The target was a Sel1 repeat family protein from Hyphomicrobiales, possibly a single domain of it.

Target sequence: MIRSATLPRPAVEKGTSAEMLFHLGMMYRLGREVERNYVTAHKWFNIAALKGSHEARRCRCEISREMTAPEIAEAQRQARDWISLH

Starting nanobody, numbered sequentially along the chain: QVQLQESGGGSVQAGGSLRLSCVASGSISDILKTDWYRQAPGKQRELVAGIFIDGSTNYGDFVKGRFTISRDNAKNTVYLQMDSLKPEDTAVYYCAARVAVSPRGTEKYWGHGTQVTVSS

The predicted pose of the binder on its target:
């Protein structure tokens, strides 16, 4: 949150493919070179799914089974915020 | 395939600054995260800083605000600004990139490294 608000405009642009956003979600789901974070993973799967990724839709469902309702709501809020800015 | 070339290493006195550059070429649109790692003689390679495709960043605990990672997309270059350098920062610094190579697969690519030496 703070990093996206205090940094130069994010490198993720409007044209970034659903596939790349799906991969970003998987990095957070698996903790690959980043601390595992299901809220952030769910956020990116939401955005990737909206852009057409079937894999992101499936992975969103999978990790939702391991998340609390407040966590899912926060991920959805973060996805909406990102979309409104991009 | 991604190729990474580091530059900007050298010798500096304690308290000084250096800026490292990592120029990427090849399938650069497939890079998910670019990192700086370092390895001192006899030590394990450790994360210094990373910058994700979305612009978010993370840092090793030892950095304590002294280093800043940034990216210039026009030049396909990731920078590490190192301030307040200490002798214990002496190491070979490596650029690394995590790259999407298939619908579900990624691979990690490494540069050759650049030496940083900090004298007291």

Nothing was measured in a lab, so all structures and outcomes here are computer predictions.

Trial 1 made the substitution Ser56Leu in the binder's CDR2. In simulations of the complex, the variant was predicted to bind far less favorably than the baseline, meaning the best design so far, which was then the starting nanobody. Ser56 had only grazed the target's Tyr28, and with leucine there the binder could not be placed reliably. A bulkier, nonpolar side chain may not have fitted beside the aromatic ring, although such a light contact does little to explain so large a loss.

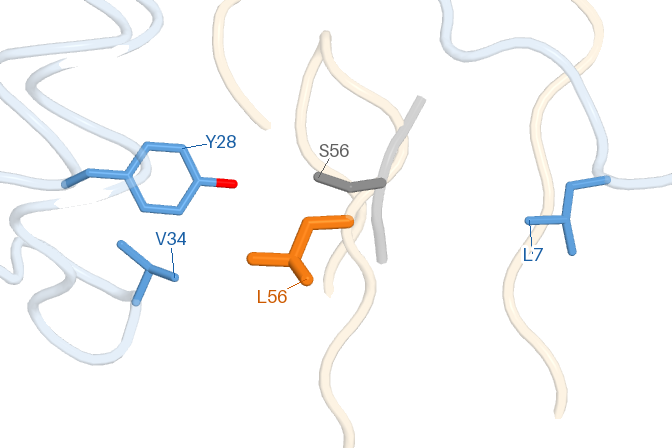
Ser56Leu near the target's Leu7, Tyr28 and Val34, with the old side chain in gray, the new one in orange and target residues in blue. Throughout, dashed lines are the polar contacts of just the one model drawn; the text follows the consensus of the predictions, so the two can differ.

Trial 2 combined Ser56Tyr in CDR2 with Arg104Tyr in CDR3. The variant looked like a much worse binder than the baseline in the prediction. Arg104 had rested against the target's Phe22 and Glu55, where its positive charge suited the nearby acid. Tyrosine removed that charge, while position 56 again received a large side chain. No dependable complex emerged, and although the result agreed with a need for a small residue at 56, either substitution could have been responsible.

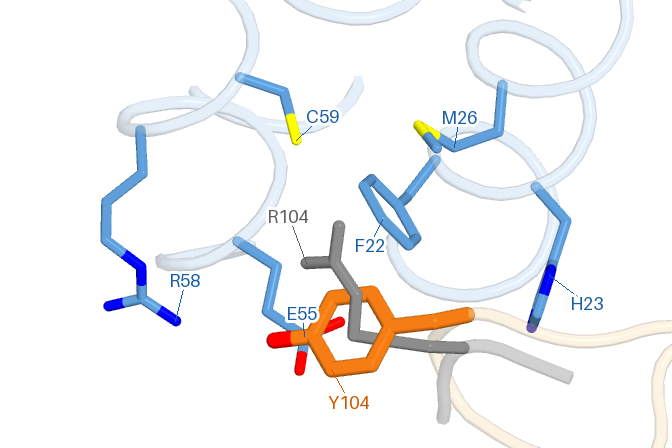
Arg104Tyr, with the variant laid onto the earlier design's pose, near the target's Phe22, His23, Met26, Glu55, Arg58 and Cys59.

Trial 3 introduced Ile53Pro in CDR2. This was predicted to destabilize the complex severely, leaving no trustworthy binding arrangement. Ile53 had lain against Met20 and Leu24, a hydrophobic patch on a target helix. Proline reaches less far, restricts the backbone and lacks an amide hydrogen, so it may have both withdrawn from the patch and distorted the loop.

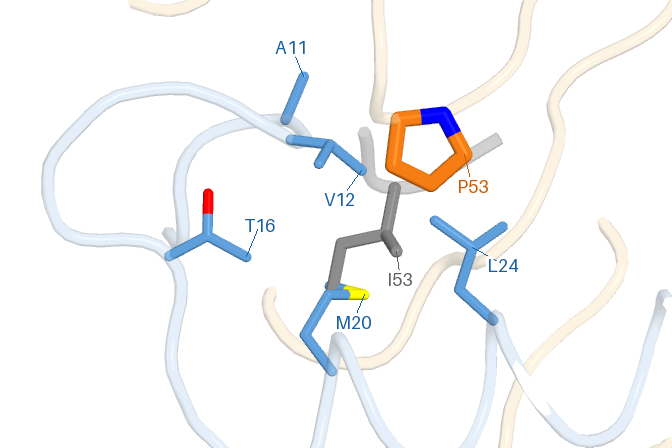
Ile53Pro near the target's Ala11, Val12, Thr16, Met20 and Leu24.

Trial 4 paired Asn58Ile in CDR2 with Pro103Ile in CDR3. The variant was predicted to bind more favorably than the baseline. Asn58 had formed a hydrogen bond to the backbone of the target's Glu33, a loop residue that Ile58 only brushed. Ile103 kept the backbone hydrogen bond that proline had made to the target's His23 and added side-chain contact with Glu55. Elsewhere, the binder's Lys33 gained a salt bridge to Glu33, while its Phe52 lost contact with the target's Tyr28. The extra packing and charge pairing may have outweighed the losses, but neither substitution was tested alone. Both entered the baseline.

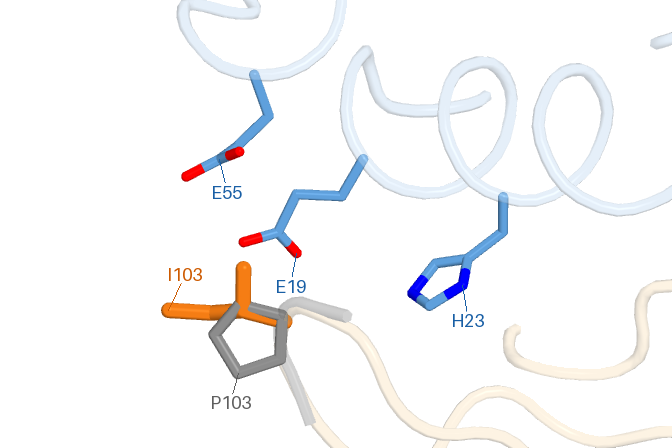
Pro103Ile near the target's Glu19, His23 and Glu55.

Trial 5 tested Thr57Ile in CDR2. The modelled variant looked like a worse binder than the baseline. Neither threonine nor isoleucine made lasting contact with the target, yet the binder shifted position and its Arg98 came against the target's Met27. Direct contacts did not explain the decline. Replacing a hydroxyl with more hydrocarbon may have affected how the loop was supported.

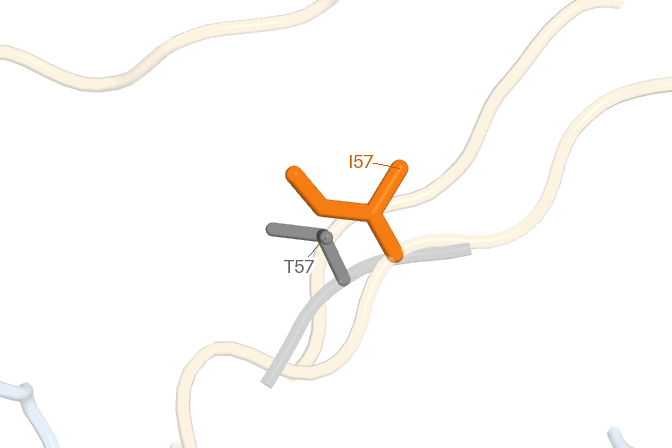
Thr57Ile, with no target residue close enough to be drawn.

Trial 6 joined Phe52Trp in CDR2 to Arg104Phe in CDR3. The pair was predicted to destabilize the complex greatly, and no convincing docked structure was obtained. In the baseline, Phe52 sat against the target's Leu24 and Val34, where tryptophan's larger ring system may have been too bulky. Arg104 formed a salt bridge with the target's Glu55, though it also lay near the like-charged Arg58 of the target. Phenylalanine could not preserve that bridge. As in trial 2, an aromatic residue at 104 accompanied a large loss, but again it was not the only change.

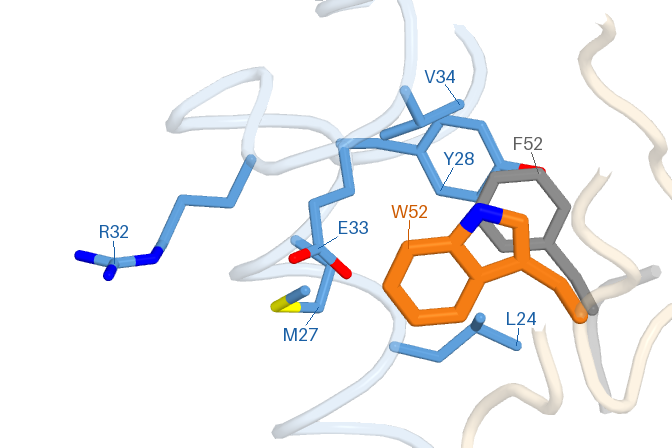
Phe52Trp near the target's Leu24, Met27, Tyr28, Arg32, Glu33 and Val34.

Trial 7 made Leu32His in CDR1 and Gly55Ser in CDR2. In simulation, the variant was predicted to bind far less favorably than the baseline and found no reliable position on the target. Leu32 had nestled among the target's Met20, His23 and Met27, a largely nonpolar helical surface that probably suited leucine better than a polar ring. Gly55 had only skimmed the target's Ala11, but glycine permits backbone turns that are harder for serine. Either effect, or both, could have mattered.

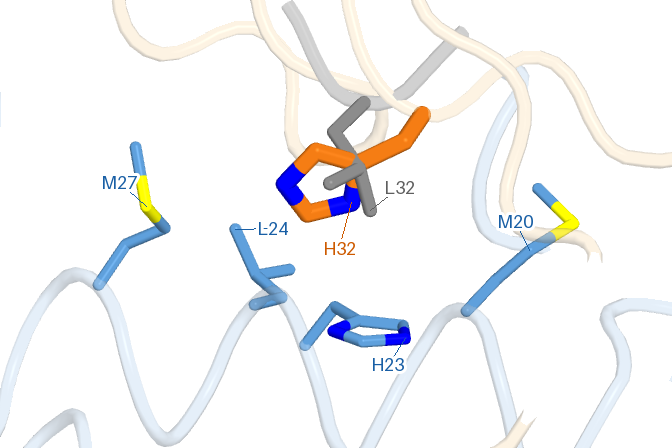
Leu32His near the target's Met20, His23, Leu24 and Met27.

Trial 8 introduced Asp54Tyr in CDR2. By prediction, the variant looked like a poorer binder than the baseline. Asp54 had contacted the target's Leu24 and Trp44, and tyrosine kept both while extending to Leu21 and Trp82. However, the binder moved. Its Leu32 reached the target's Leu24, its Phe52 regained Tyr28, and the backbone of Ile103 formed a hydrogen bond to Glu19. Against this, the binder's Lys33 lost its salt bridge to Glu33, and both Ile53 and Ala100 lost the target's Met20. Accommodating the ring apparently cost more across the interface than it gained locally.

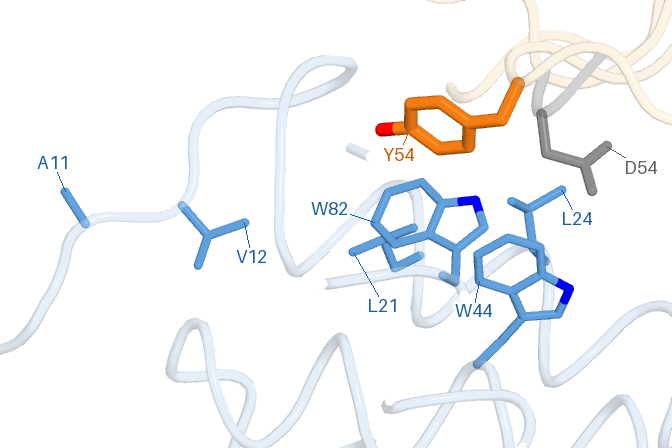
Asp54Tyr near the target's Ala11, Val12, Leu21, Leu24, Trp44 and Trp82.

Trial 9 tested Asp30Arg in CDR1. The substitution was predicted to stabilize the complex. Asp30 had made only glancing contact with the target's Met20, whereas arginine formed a salt bridge with the neighboring Glu19. Exchanging a short acid for a long, positively charged side chain suited this acidic spot, and the new bridge was the likely source of the gain. Arg30 was carried forward.

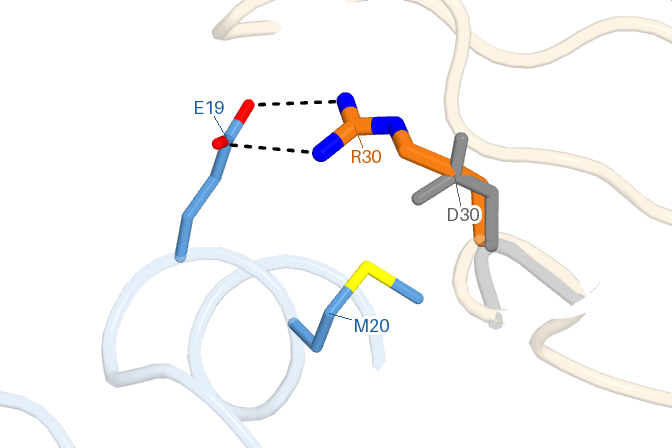
Asp30Arg near the target's Glu19 and Met20.

Trial 10 combined Lys33Asn in CDR1 with Ile53Ser in CDR2. The variant's computed binding was much less favorable than the baseline's, with no credible placement on the target. The binder's Lys33 had lain along the target's Met27 and donated a hydrogen bond to the backbone of Glu33, while Ile53 had covered Met20 and Leu24. Both replacements were shorter and polar, so they probably gave up nonpolar contact along the same helix. Their separate contributions were unknown.

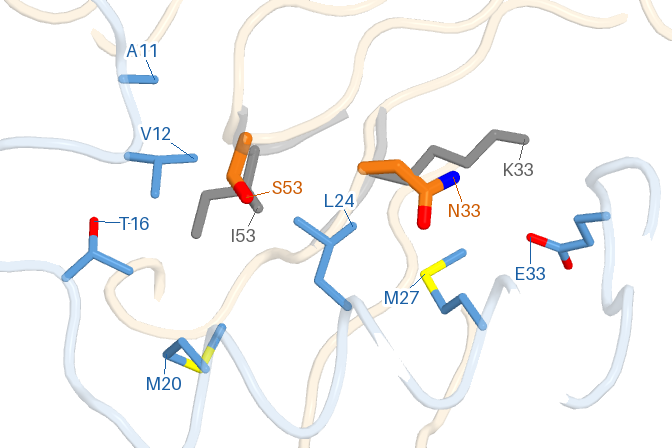
Ile53Ser/Lys33Asn, with the variant laid onto the earlier design's pose, near the target's Ala11, Val12, Thr16, Met20, Leu24, Met27 and Glu33.

Trial 11 made Gly105Ser/Lys108Asn, both in CDR3. The computed variant looked like a worse binder than the baseline. Serine at 105 just brushed the target's His23, as glycine had. Lys108 had leaned against the target's Glu33 and formed a salt bridge with it, but the shorter, neutral asparagine held no consistent contact. New hydrogen bonds appeared from the backbone of the binder's Ile53 to those of the target's Ala11 and Val12, and from the binder's Asp54 to Tyr28. These evidently did not compensate. The lost bridge was the most visible explanation, though Lys108Asn was not tested alone.

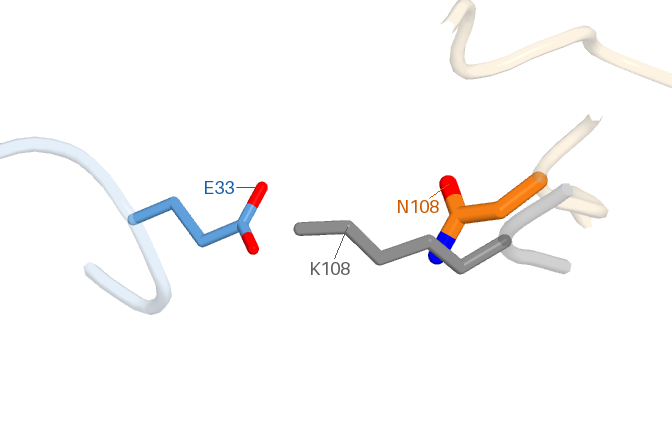
Lys108Asn near the target's Glu33.

Trial 12 paired Arg30Gln in CDR1 with Ser102Lys in CDR3. Together they were predicted to destabilize the complex. Neutral glutamine gave up the salt bridge to the target's Glu19 and only grazed Met20. Lys102 retained the hydrogen bond to the target's His23, which came from the binder's backbone and so did not require serine. The binder's Arg104 also came near the target's Arg29, a potentially repulsive pairing. The result fitted the benefit of Arg30 seen in trial 9, although the lysine may have contributed.

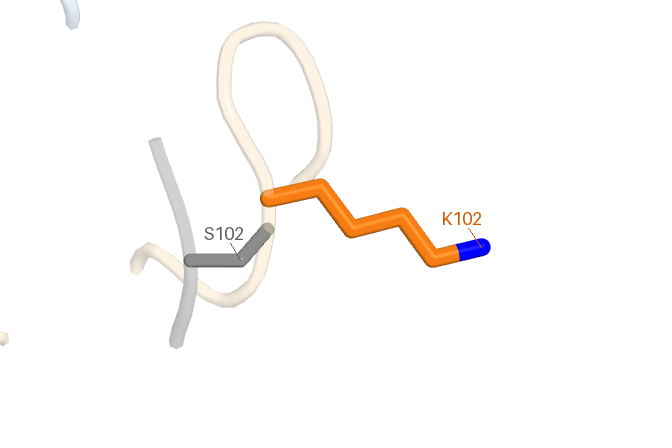
Ser102Lys, with no target residue close enough to be drawn.

Trial 13 introduced Phe52Leu in CDR2. In simulations of the complex, the variant was predicted to bind more favorably than the baseline. Phe52 had by then been touching the target's Leu24, Met27, Tyr28 and Val34, and leucine kept only Tyr28 and Val34. Nearby, the binder's Asp54 gained both packing and a hydrogen bond with Tyr28. Its Arg30 also settled against the target's Met20 as Ile53 lost that contact. A smaller hydrophobic residue may have let its neighbors seat better, a reading consistent with the loss in the variant containing Phe52Trp. Leu52 joined the baseline.

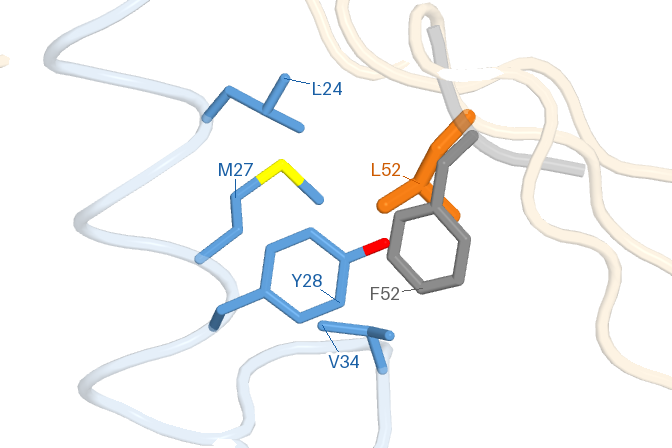
Phe52Leu near the target's Leu24, Met27, Tyr28 and Val34.

Trial 14 tested Ile53Arg/Ile58Phe in CDR2. The modelled variant looked like a weaker binder than the baseline. Ile53 had been contacting the target's Val12 and Leu24, and arginine traded these for Met20, bringing a charge to a nonpolar patch without forming a salt bridge. Phe58 met the target's Val34 just as Ile58 had, and the binder's Lys33 also reached Val34. The mismatch at 53 was a plausible cause, but the larger ring at 58 could not be excluded.

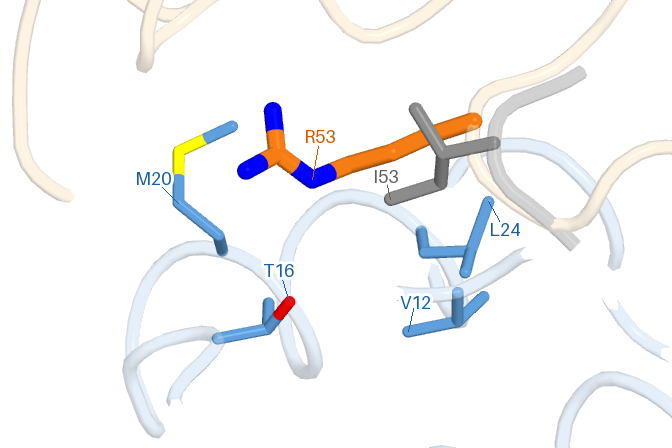
Ile53Arg near the target's Val12, Thr16, Met20 and Leu24.

Trial 15 combined Ile53Leu in CDR2 with Gly105Ser in CDR3. The pair was predicted to stabilize the complex. Where isoleucine had touched the target's Val12 and Leu24, leucine spanned Met20 and Leu24, staying hydrophobic while branching farther from the backbone. Ser105 remained in marginal contact with the target's His23, and the binder's Ile103 gained contact with Phe22. A better fit at 53 was plausible, but serine might also have helped by adjusting CDR3. Both substitutions were kept.

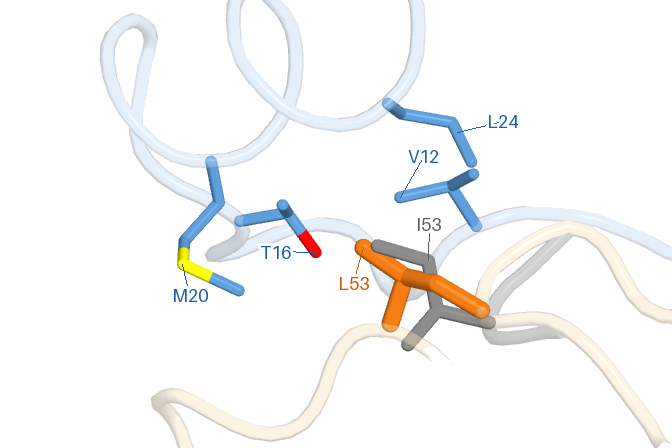
Ile53Leu near the target's Val12, Thr16, Met20 and Leu24.

Trial 16 made Ile31Tyr in CDR1 and Arg98His in CDR3. From the simulations, the variant was expected to bind far less favorably than the baseline. Tyrosine at 31, like isoleucine, only skimmed the target's Met20. His98 still touched the target's Glu33 but, being shorter and mostly uncharged, lost arginine's salt bridge. The binder's Lys33 gained a bridge to Glu33, yet Arg30 lost both Glu19 and Met20 on the target, and Ala100 also lost Met20. Both acidic anchoring sites were therefore disturbed, which probably explained the large decline without showing which substitution mattered more.

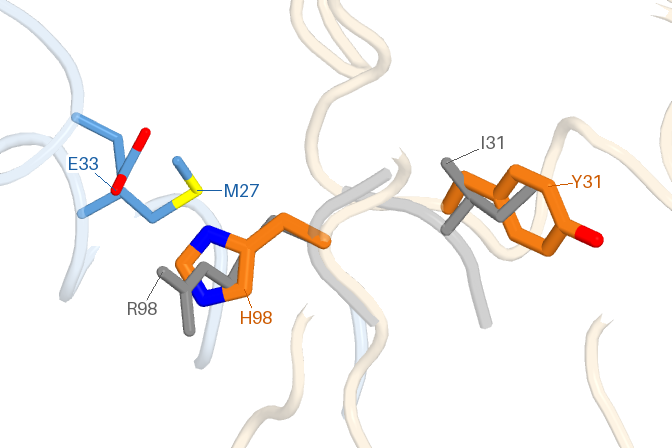
Arg98His/Ile31Tyr near the target's Met27 and Glu33.

The best design overall came from trial 15 and carried Asp30Arg/Phe52Leu/Ile53Leu/Asn58Ile/Pro103Ile/Gly105Ser. It was predicted to bind far better than the starting nanobody, with a confidently modelled interface.

Final sequence: QVQLQESGGGSVQAGGSLRLSCVASGSISRILKTDWYRQAPGKQRELVAGILLDGSTIYGDFVKGRFTISRDNAKNTVYLQMDSLKPEDTAVYYCAARVAVSIRSTEKYWGHGTQVTVSS

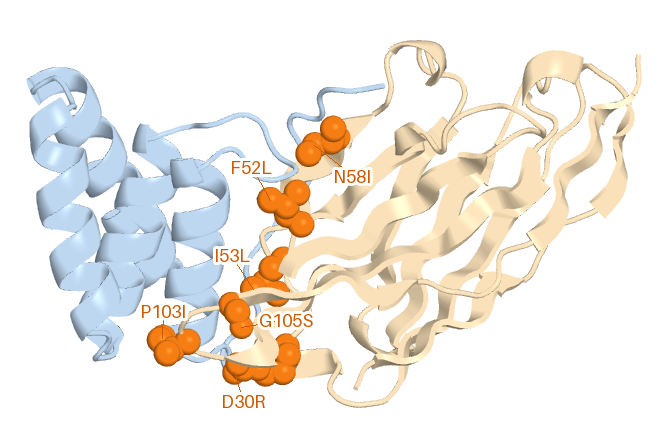
The whole final complex, with the target in pale blue, the binder in pale orange and the side chains that differ from the start as orange spheres.

The predictions favored a binder that covered the target's helical Met20, His23, Leu24 and Met27, along with Tyr28 and the loop residue Val34, using compact aliphatic side chains. Leucines at binder positions 32, 52 and 53, Ile58 and Ala100 filled this role. In CDR3, the backbone at 102 and 103 formed hydrogen bonds to the target's His23, while Ile103 lay against Glu19, Phe22 and Glu55. Small polar residues suited the CDR2 tip, where Asp54 formed hydrogen bonds to the target's Tyr28 and Trp44, and Ser56 to Tyr28.

Around this core, the predictions favored long, positively charged side chains: Arg30 for the target's Glu19, and Arg98 and Lys108 for its Glu33, with the binder's Lys33 reaching along Met27 to the Glu33 backbone. They disfavored tyrosine at 54, leucine at 56, proline at 53 and isoleucine at 57. Paired substitutions gave less certain grounds for avoiding polar or charged residues at 32 and 53, tryptophan at 52, aromatics at 104, and the loss of positive charge at 33, 98 or 108.